Residue replacements in a minibinder against a DUF59 domain-containing protein

The target was a DUF59 domain-containing protein from Actinomycetes.

Target sequence: MPSVDLDEQKALDVALGGLVLRELSEDDGVAHLTIEIGRSGLPCVTVTSGTRPLMLPSDELLEAACRLADAHERAGTGLTGAAYRFEKQPSGRWSMAGDFTYAG

Starting binder sequence: MSAEEILEEVLERLEKLYEYYLSQPNPSRNVLGLLENFIFQAEHLLEKAAERVSREDVIRLLYYIIRRIIERFGGQDEELREFIRFLLEIIRRN

In silico complex, binder last:
Amino acid sequence: MPSVDLDEQKALDVALGGLVLRELSEDDGVAHLTIEIGRSGLPCVTVTSGTRPLMLPSDELLEAACRLADAHERAGTGLTGAAYRFEKQPSGRWSMAGDFTYAG
Amino acid sequence: MSAEEILEEVLERLEKLYEYYLSQPNPSRNVLGLLENFIFQAEHLLEKAAERVSREDVIRLLYYIIRRIIERFGGQDEELREFIRFLLEIIRRN
Repeated sequence: MPSVDLDEQKALDVALGGLVLRELSEDDGVAHLTIEIGRSGLPCVTVTSGTRPLMLPSDELLEAACRLADAHERAGTGLTGAAYRFEKQPSGRWSMAGDFTYAG
Repeated sequence: MSAEEILEEVLERLEKLYEYYLSQPNPSRNVLGLLENFIFQAEHLLEKAAERVSREDVIRLLYYIIRRIIERFGGQDEELREFIRFLLEIIRRN
């Protein structure tokens, strides 16, 4: 099964995560980043947090989503979407978990 | 108008605009992608409208859409200009 290089995927995850976390307020304890590859082949992006139902994606976040889509296209994975969940831990650190969907 | 009513009107117009571009012989990938993203944003807000979405949040989305269209296309496309006018009128009324 084709896959994106592990280090490359990790770098993409870190870039996306950093762009989401920098926009959160002190009161936020959860956030979600949803990416879906549209019919055009370009990514559609939403971000939500515990305090805001919609965070309008920055140009940088949209560019990072494009880089994710491009990497998977080059690798031939058939990626159709990515969902990242962010949770603030009791320690104050943020955790991130990604869930990817593929054409079947 | 309520946040939900504004979103429904905007989404209806976005979908018609998307169908227009999709029907063209060689539709612009960049226009389609931009409209797909706007529809995705509007649908997301509509799902949340009954609970946590203010009219101000919707107005912020409308300004975001206008900015993105101008930045990507410079206002030269007649259909996109007409759509911007539609959005500005909604903003003015609300």

All structures and outcomes described here were computed, and none was measured.

Trial 1. The starting binder, as the first working design, received Ala3Pro and Phe40Ala. Ala3 in helix 1 had no lasting target contact, while Phe40 in helix 2 lay against the target's strand residues Glu36, Cys44, Val45 and Thr46. The variant was predicted to bind worse and was dropped. Pro3 stayed uninvolved and Ala40 only grazed target Cys44 and Thr46, although binder Asn37 gained a hydrogen bond to the target's Pro43 backbone. A methyl group probably covered too little of this surface, but the proline may also have contributed.

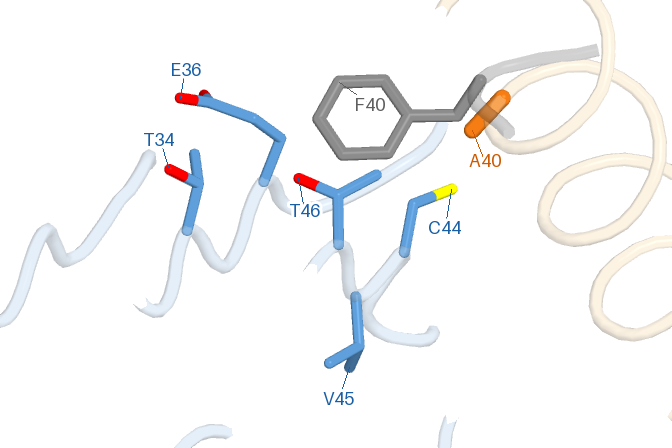
Phe40Ala near target Glu36, Cys44, Val45 and Thr46, with the old side chain gray, the new one orange and target residues blue. Each close-up shows one of several predicted models, with close polar atoms joined by dashes; some don't hold up in repeat predictions, and the text doesn't count them.

Trial 2. Phe40Met replaced the same ring, and Val53Ile changed a binder loop residue that rested on target Pro53. The pair came out behind in the prediction and was discarded. Met40 kept the ring's contacts except target Thr46, Ile53 made no stable contact, and binder His44 lost its hydrogen bond to the target's Pro53 backbone. A flexible methionine may have covered the strands less fully than a flat ring.

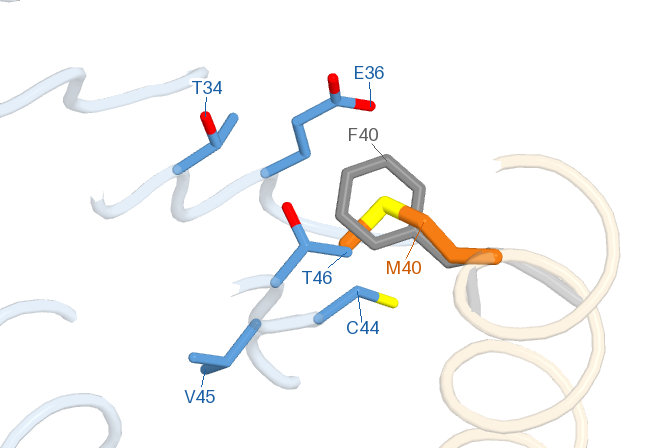
Phe40Met beside target Glu36, Cys44, Val45 and Thr46.

Trial 3. Leu61Ile and Arg67Ile altered binder helix 3, where Leu61 brushed target Leu54 and Leu56, and Arg67 formed a salt bridge with target Asp59. The combination was computed to be unfavorable and was set aside. Ile61 settled against target Leu54, but Ile67 had no partner, and binder Gln41 and Tyr64 lost their packing against target Pro57. Removing the charge pair was a plausible cause, though neither replacement was tested alone.

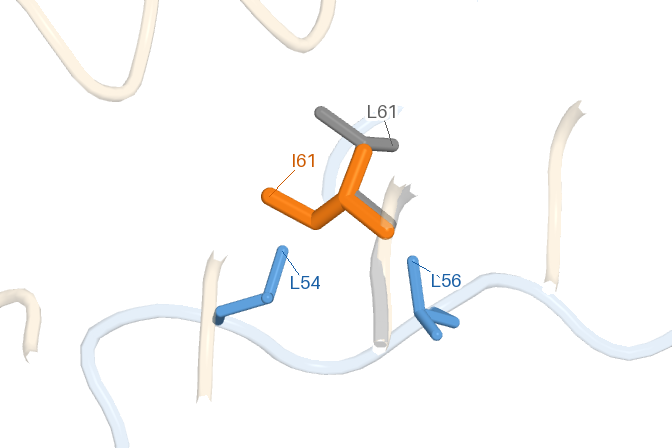
Leu61Ile with target Leu54 and Leu56.

Trial 4. Asp57Asn and Arg60Gln removed charges from binder helix 3. Asp57 had lightly touched target Pro53, and Arg60 had skimmed target Leu54 and Leu56. Predicted binding was about the same, so the working design stood. Asn57 leaned on target Leu54, Gln60 kept the faint contacts, and binder His44 lost its bond to the target backbone. Neither the charges nor that bond appeared decisive.

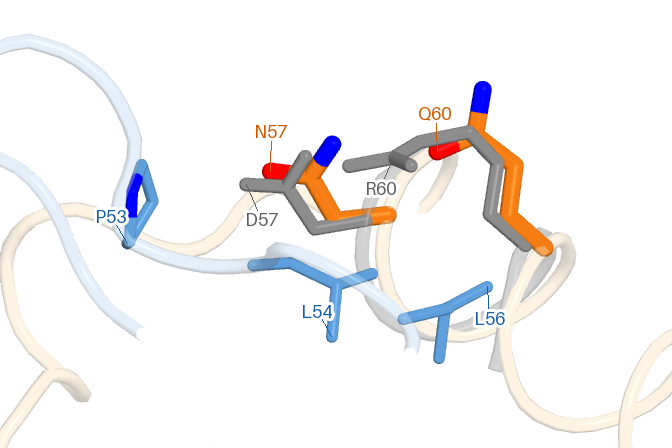
Asp57Asn and Arg60Gln near target Pro53, Leu54 and Leu56.

Trial 5. Tyr64Trp and Arg68Gln followed on the same helix. Tyr64 lay over target Leu56 and Pro57 and hydrogen-bonded to the Pro57 backbone, while Arg68 made a salt bridge with target Asp59. This variant was predicted to bind better and became the working design. Trp64 preserved the tyrosine's contacts and Gln68 hydrogen-bonded to target Asp59, though binder Gln41 slipped off target Pro57. The larger indole may have covered more nonpolar surface while still donating a hydrogen bond, but the gain belonged to the pair.

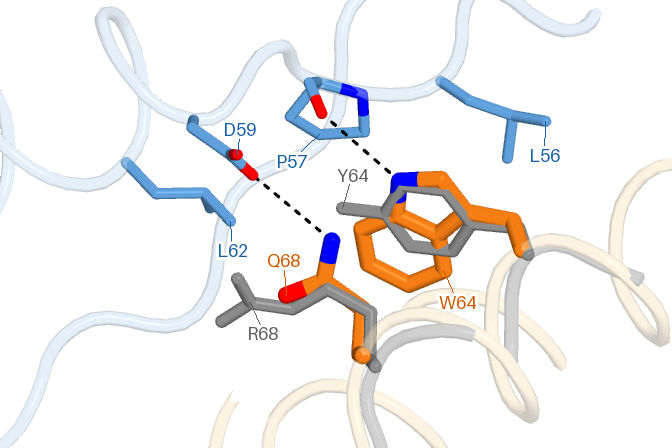
Tyr64Trp and Arg68Gln with target Leu56, Pro57, Asp59 and Leu62.

Trial 6. His44Leu was combined with Trp64Val. His44 in binder helix 2 met target Thr46 and Thr48 and bonded to the Pro53 backbone, and Trp64 covered target Leu56 and Pro57. The variant came out far behind in the prediction and was dropped. It could not be placed reliably on the target, leaving its contacts unknown. Both replacements exchanged a hydrogen-bonding ring for an aliphatic side chain, which probably suited this stretch of target loop poorly.

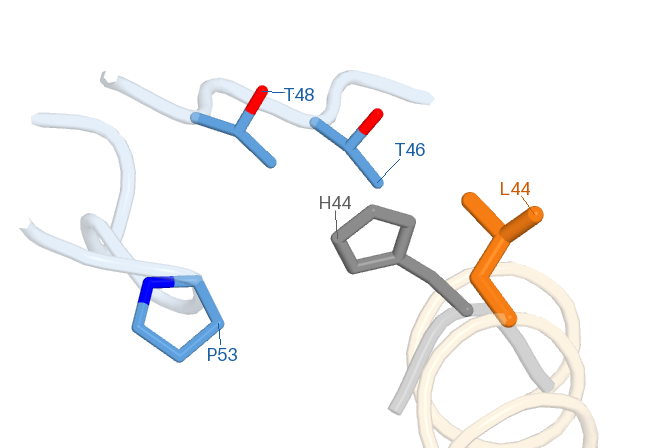
His44Leu, overlaid on the earlier design's pose, with target Thr46, Thr48 and Pro53.

Trial 7. Arg60Ile and Trp64Met changed binder helix 3, where Arg60 grazed target Leu54 and Leu56 and Trp64 held target Leu56 and Pro57. The pair was computed to be strongly unfavorable and was not kept. Again, no dependable bound arrangement emerged. Losing Trp64 was common to this trial and the previous one, suggesting that its ring mattered, although each included another replacement.

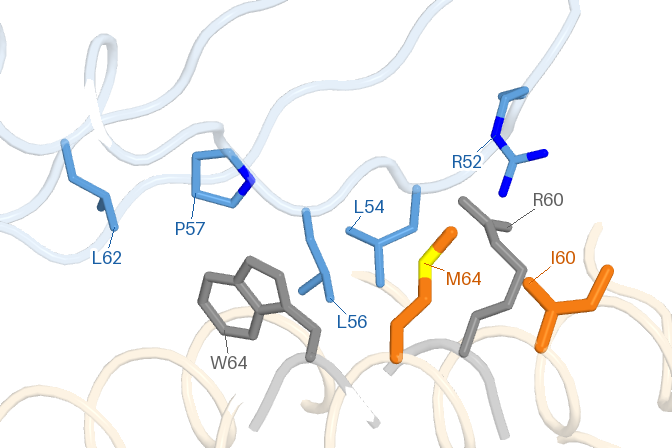
Arg60Ile and Trp64Met near target Leu54, Leu56, Pro57 and Leu62.

Trial 8. Val53Ser changed the binder loop residue resting on target Pro53, and Asp57Glu lengthened a helix 3 side chain that now brushed target Leu54. Predicted binding was worse, and both were discarded. Ser53 had no lasting contact, while Glu57 just reached target Pro53. A longer acidic side chain may have suited these nonpolar neighbors poorly, but such faint contacts did not settle the cause.

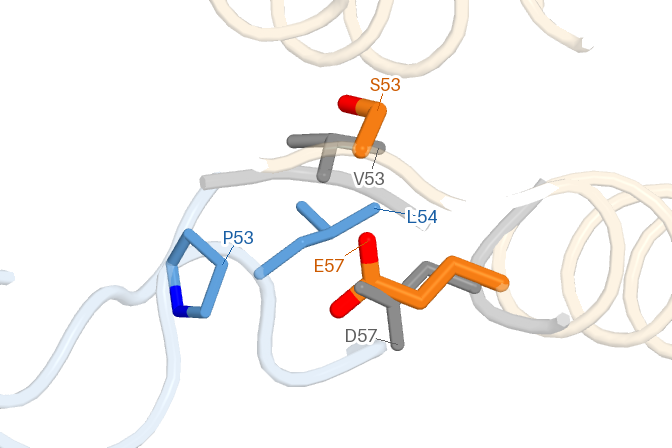
Val53Ser and Asp57Glu beside target Pro53 and Leu54.

Trial 9. Val53Thr alone put a hydroxyl in place of a methyl on the binder residue touching target Pro53. The prediction was essentially unchanged, and valine stayed. Thr53 made no stable contact, so the valine's contact seemed dispensable, and its loss was unlikely to explain trials 2 and 8 by itself.

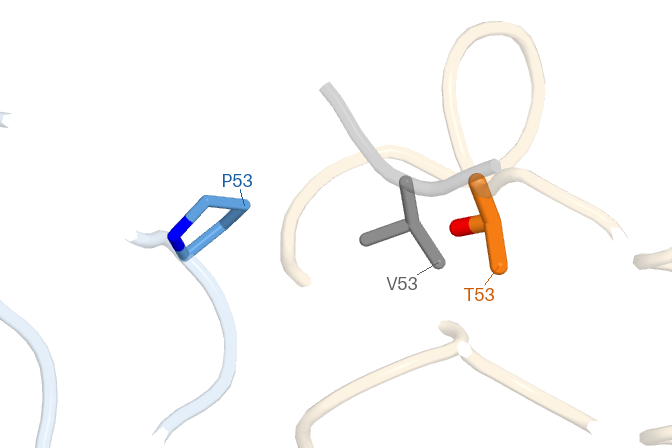
Val53Thr with target Pro53.

Trial 10. Leu22Phe enlarged a residue in binder helix 1 that lightly touched target Arg39. It came out about level in the prediction and was not adopted. Phe22 sat more fully against the arginine, but extra contact with that long, flexible side chain apparently added little.

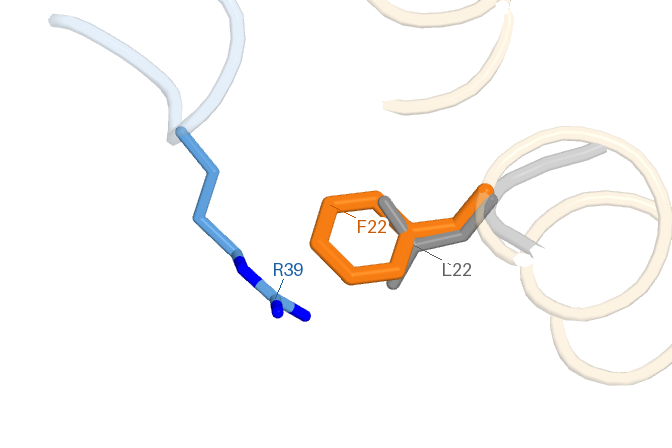
Leu22Phe beside target Arg39.

Trial 11. Asn37Gln and Gln41Leu altered binder helix 2. Both original residues hydrogen-bonded to the target's Val45 backbone, and Asn37 also lay against target Cys44. The pair came out ahead in the prediction and was carried forward. Gln37 retained the asparagine's contacts, while Leu41 traded the hydrogen bond for packing against target Thr46 and Pro57. One amide may have sufficed for the strand backbone, freeing position 41 for nonpolar contact, though the two effects were not separated.

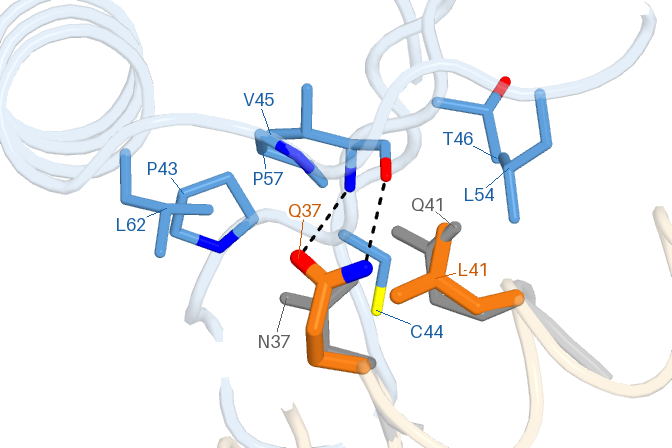
Asn37Gln and Gln41Leu with target Cys44, Val45, Thr46 and Pro57.

Trial 12. Glu36Tyr was paired with Val53Tyr. Binder Glu36 in helix 2 nestled against target Gly38, Arg39 and Ser40, hydrogen-bonding to the backbone of the latter two and to the Ser40 side chain; binder Val53 touched target Pro53. The variant was predicted to bind far worse and was dropped. Tyr36 met only target Cys44, and Tyr53 had no stable partner. Binder Arg29 also lost contact with target Leu42, as did binder Phe40 with target Val45. The likeliest reason was that tyrosine could not reproduce the carboxylate's hydrogen bonds, although Tyr53 may have added to the cost.

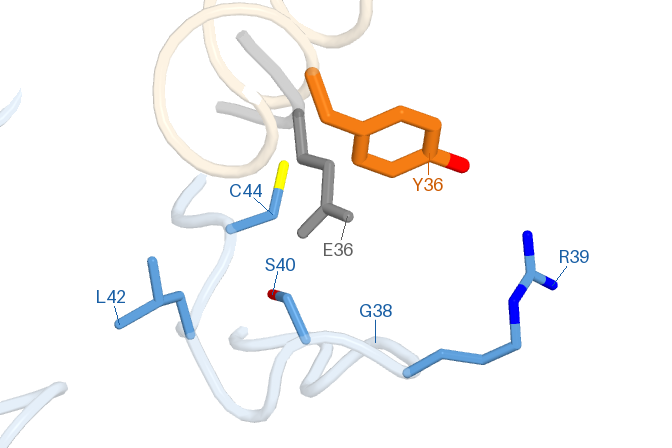
Glu36Tyr near target Gly38, Arg39, Ser40, Leu42 and Cys44.

Trial 13. Gly33Asp and Leu41Pro both fell in binder helix 2, where Gly33 skimmed target Ser40 and Leu42, and Leu41 rested on target Thr46 and Pro57. Together they were computed to be highly unfavorable, and neither was kept. No trustworthy placement on the target was found. Proline probably disrupted the helix, and aspartate may have crowded a close approach that glycine allowed.

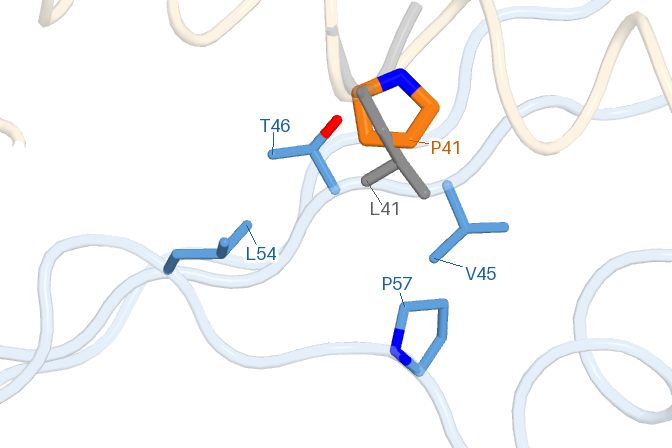
Leu41Pro with target Val45, Thr46, Leu54 and Pro57.

Trial 14. Glu12Lys reversed a charge in binder helix 1, at a position without lasting target contact. Predicted binding hardly moved, so Glu12 remained. Lys12 likewise stayed clear of the target, which probably explained the result, although binder Trp64 picked up contact with target Leu62.

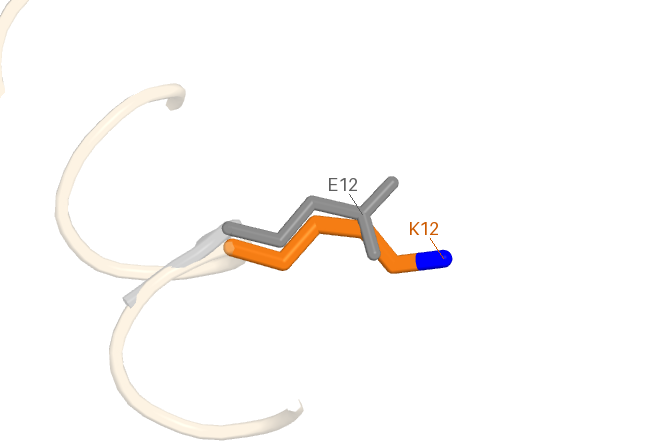
Glu12Lys, with no target residue close enough to draw.

Trial 15. Gly75Thr added a side chain at a binder loop position that had no stable target partner. The replacement was computed to be roughly neutral and was left out. Thr75 found no partner either, and presumably lay too far from the interface to matter.

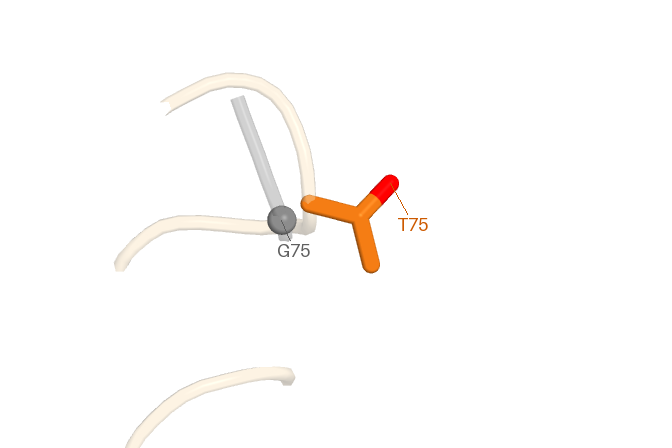
Gly75Thr, with no target residue near enough to show.

Trial 16. Asp57Leu replaced an acidic residue in binder helix 3 that by now had no persistent target contact. It was predicted to bind better and joined the working design. Leu57 only brushed target Pro53 and Leu54, but binder Leu61 gained packing against target Leu56, and binder Trp64 against target Leu62. That last contact had also appeared in trial 14 without benefit. Leucine probably suited this nonpolar edge better than aspartate, asparagine or glutamate.

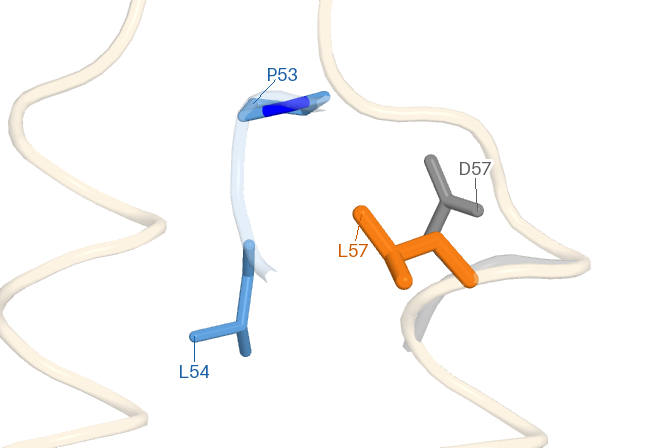
Asp57Leu beside target Pro53 and Leu54.

The best design overall carried Asn37Gln, Gln41Leu, Asp57Leu, Tyr64Trp and Arg68Gln. It was predicted to bind far better than the starting binder, and its interface was modelled with confidence.

Final binder sequence: MSAEEILEEVLERLEKLYEYYLSQPNPSRNVLGLLEQFIFLAEHLLEKAAERVSRELVIRLLYWIIRQIIERFGGQDEELREFIRFLLEIIRRN

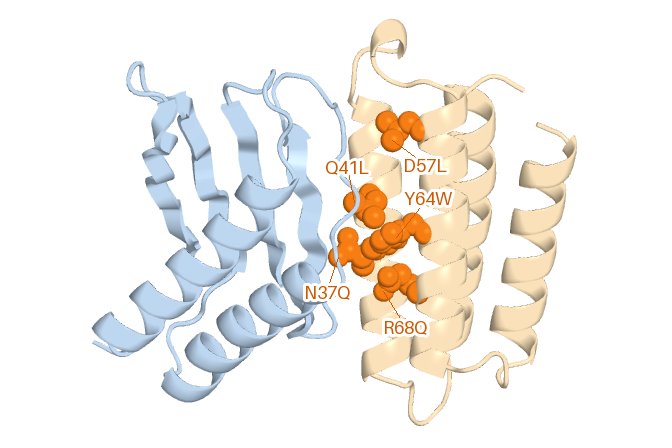
The final complex, with the target pale blue, the binder pale orange and side chains that differ from the start as orange spheres.

Against this target, the predictions favored an interface carried by binder helices 2 and 3. On helix 2, they favored a carboxylate at position 36 for the target's Arg39 and Ser40, an amide at 37 for its Val45 backbone, an aromatic ring at 40 across its strands, and leucine at 41, which finally lay against target Thr46 and Leu54. Histidine remained at 44, bonded to the target's Pro53 backbone. On helix 3, they favored leucines at 57 and 61 and tryptophan at 64 along the target's nonpolar residues from Pro53 to Pro57, with binder Arg67 and Gln68 facing target Asp59.

The predictions argued against replacing the rings at binder positions 40, 44 and 64 with aliphatic side chains, removing the charge at 36 or 67, or putting proline within helix 2. Most of these preferences were inferred from paired replacements, and only the predicted gain from leucine at 57 was isolated.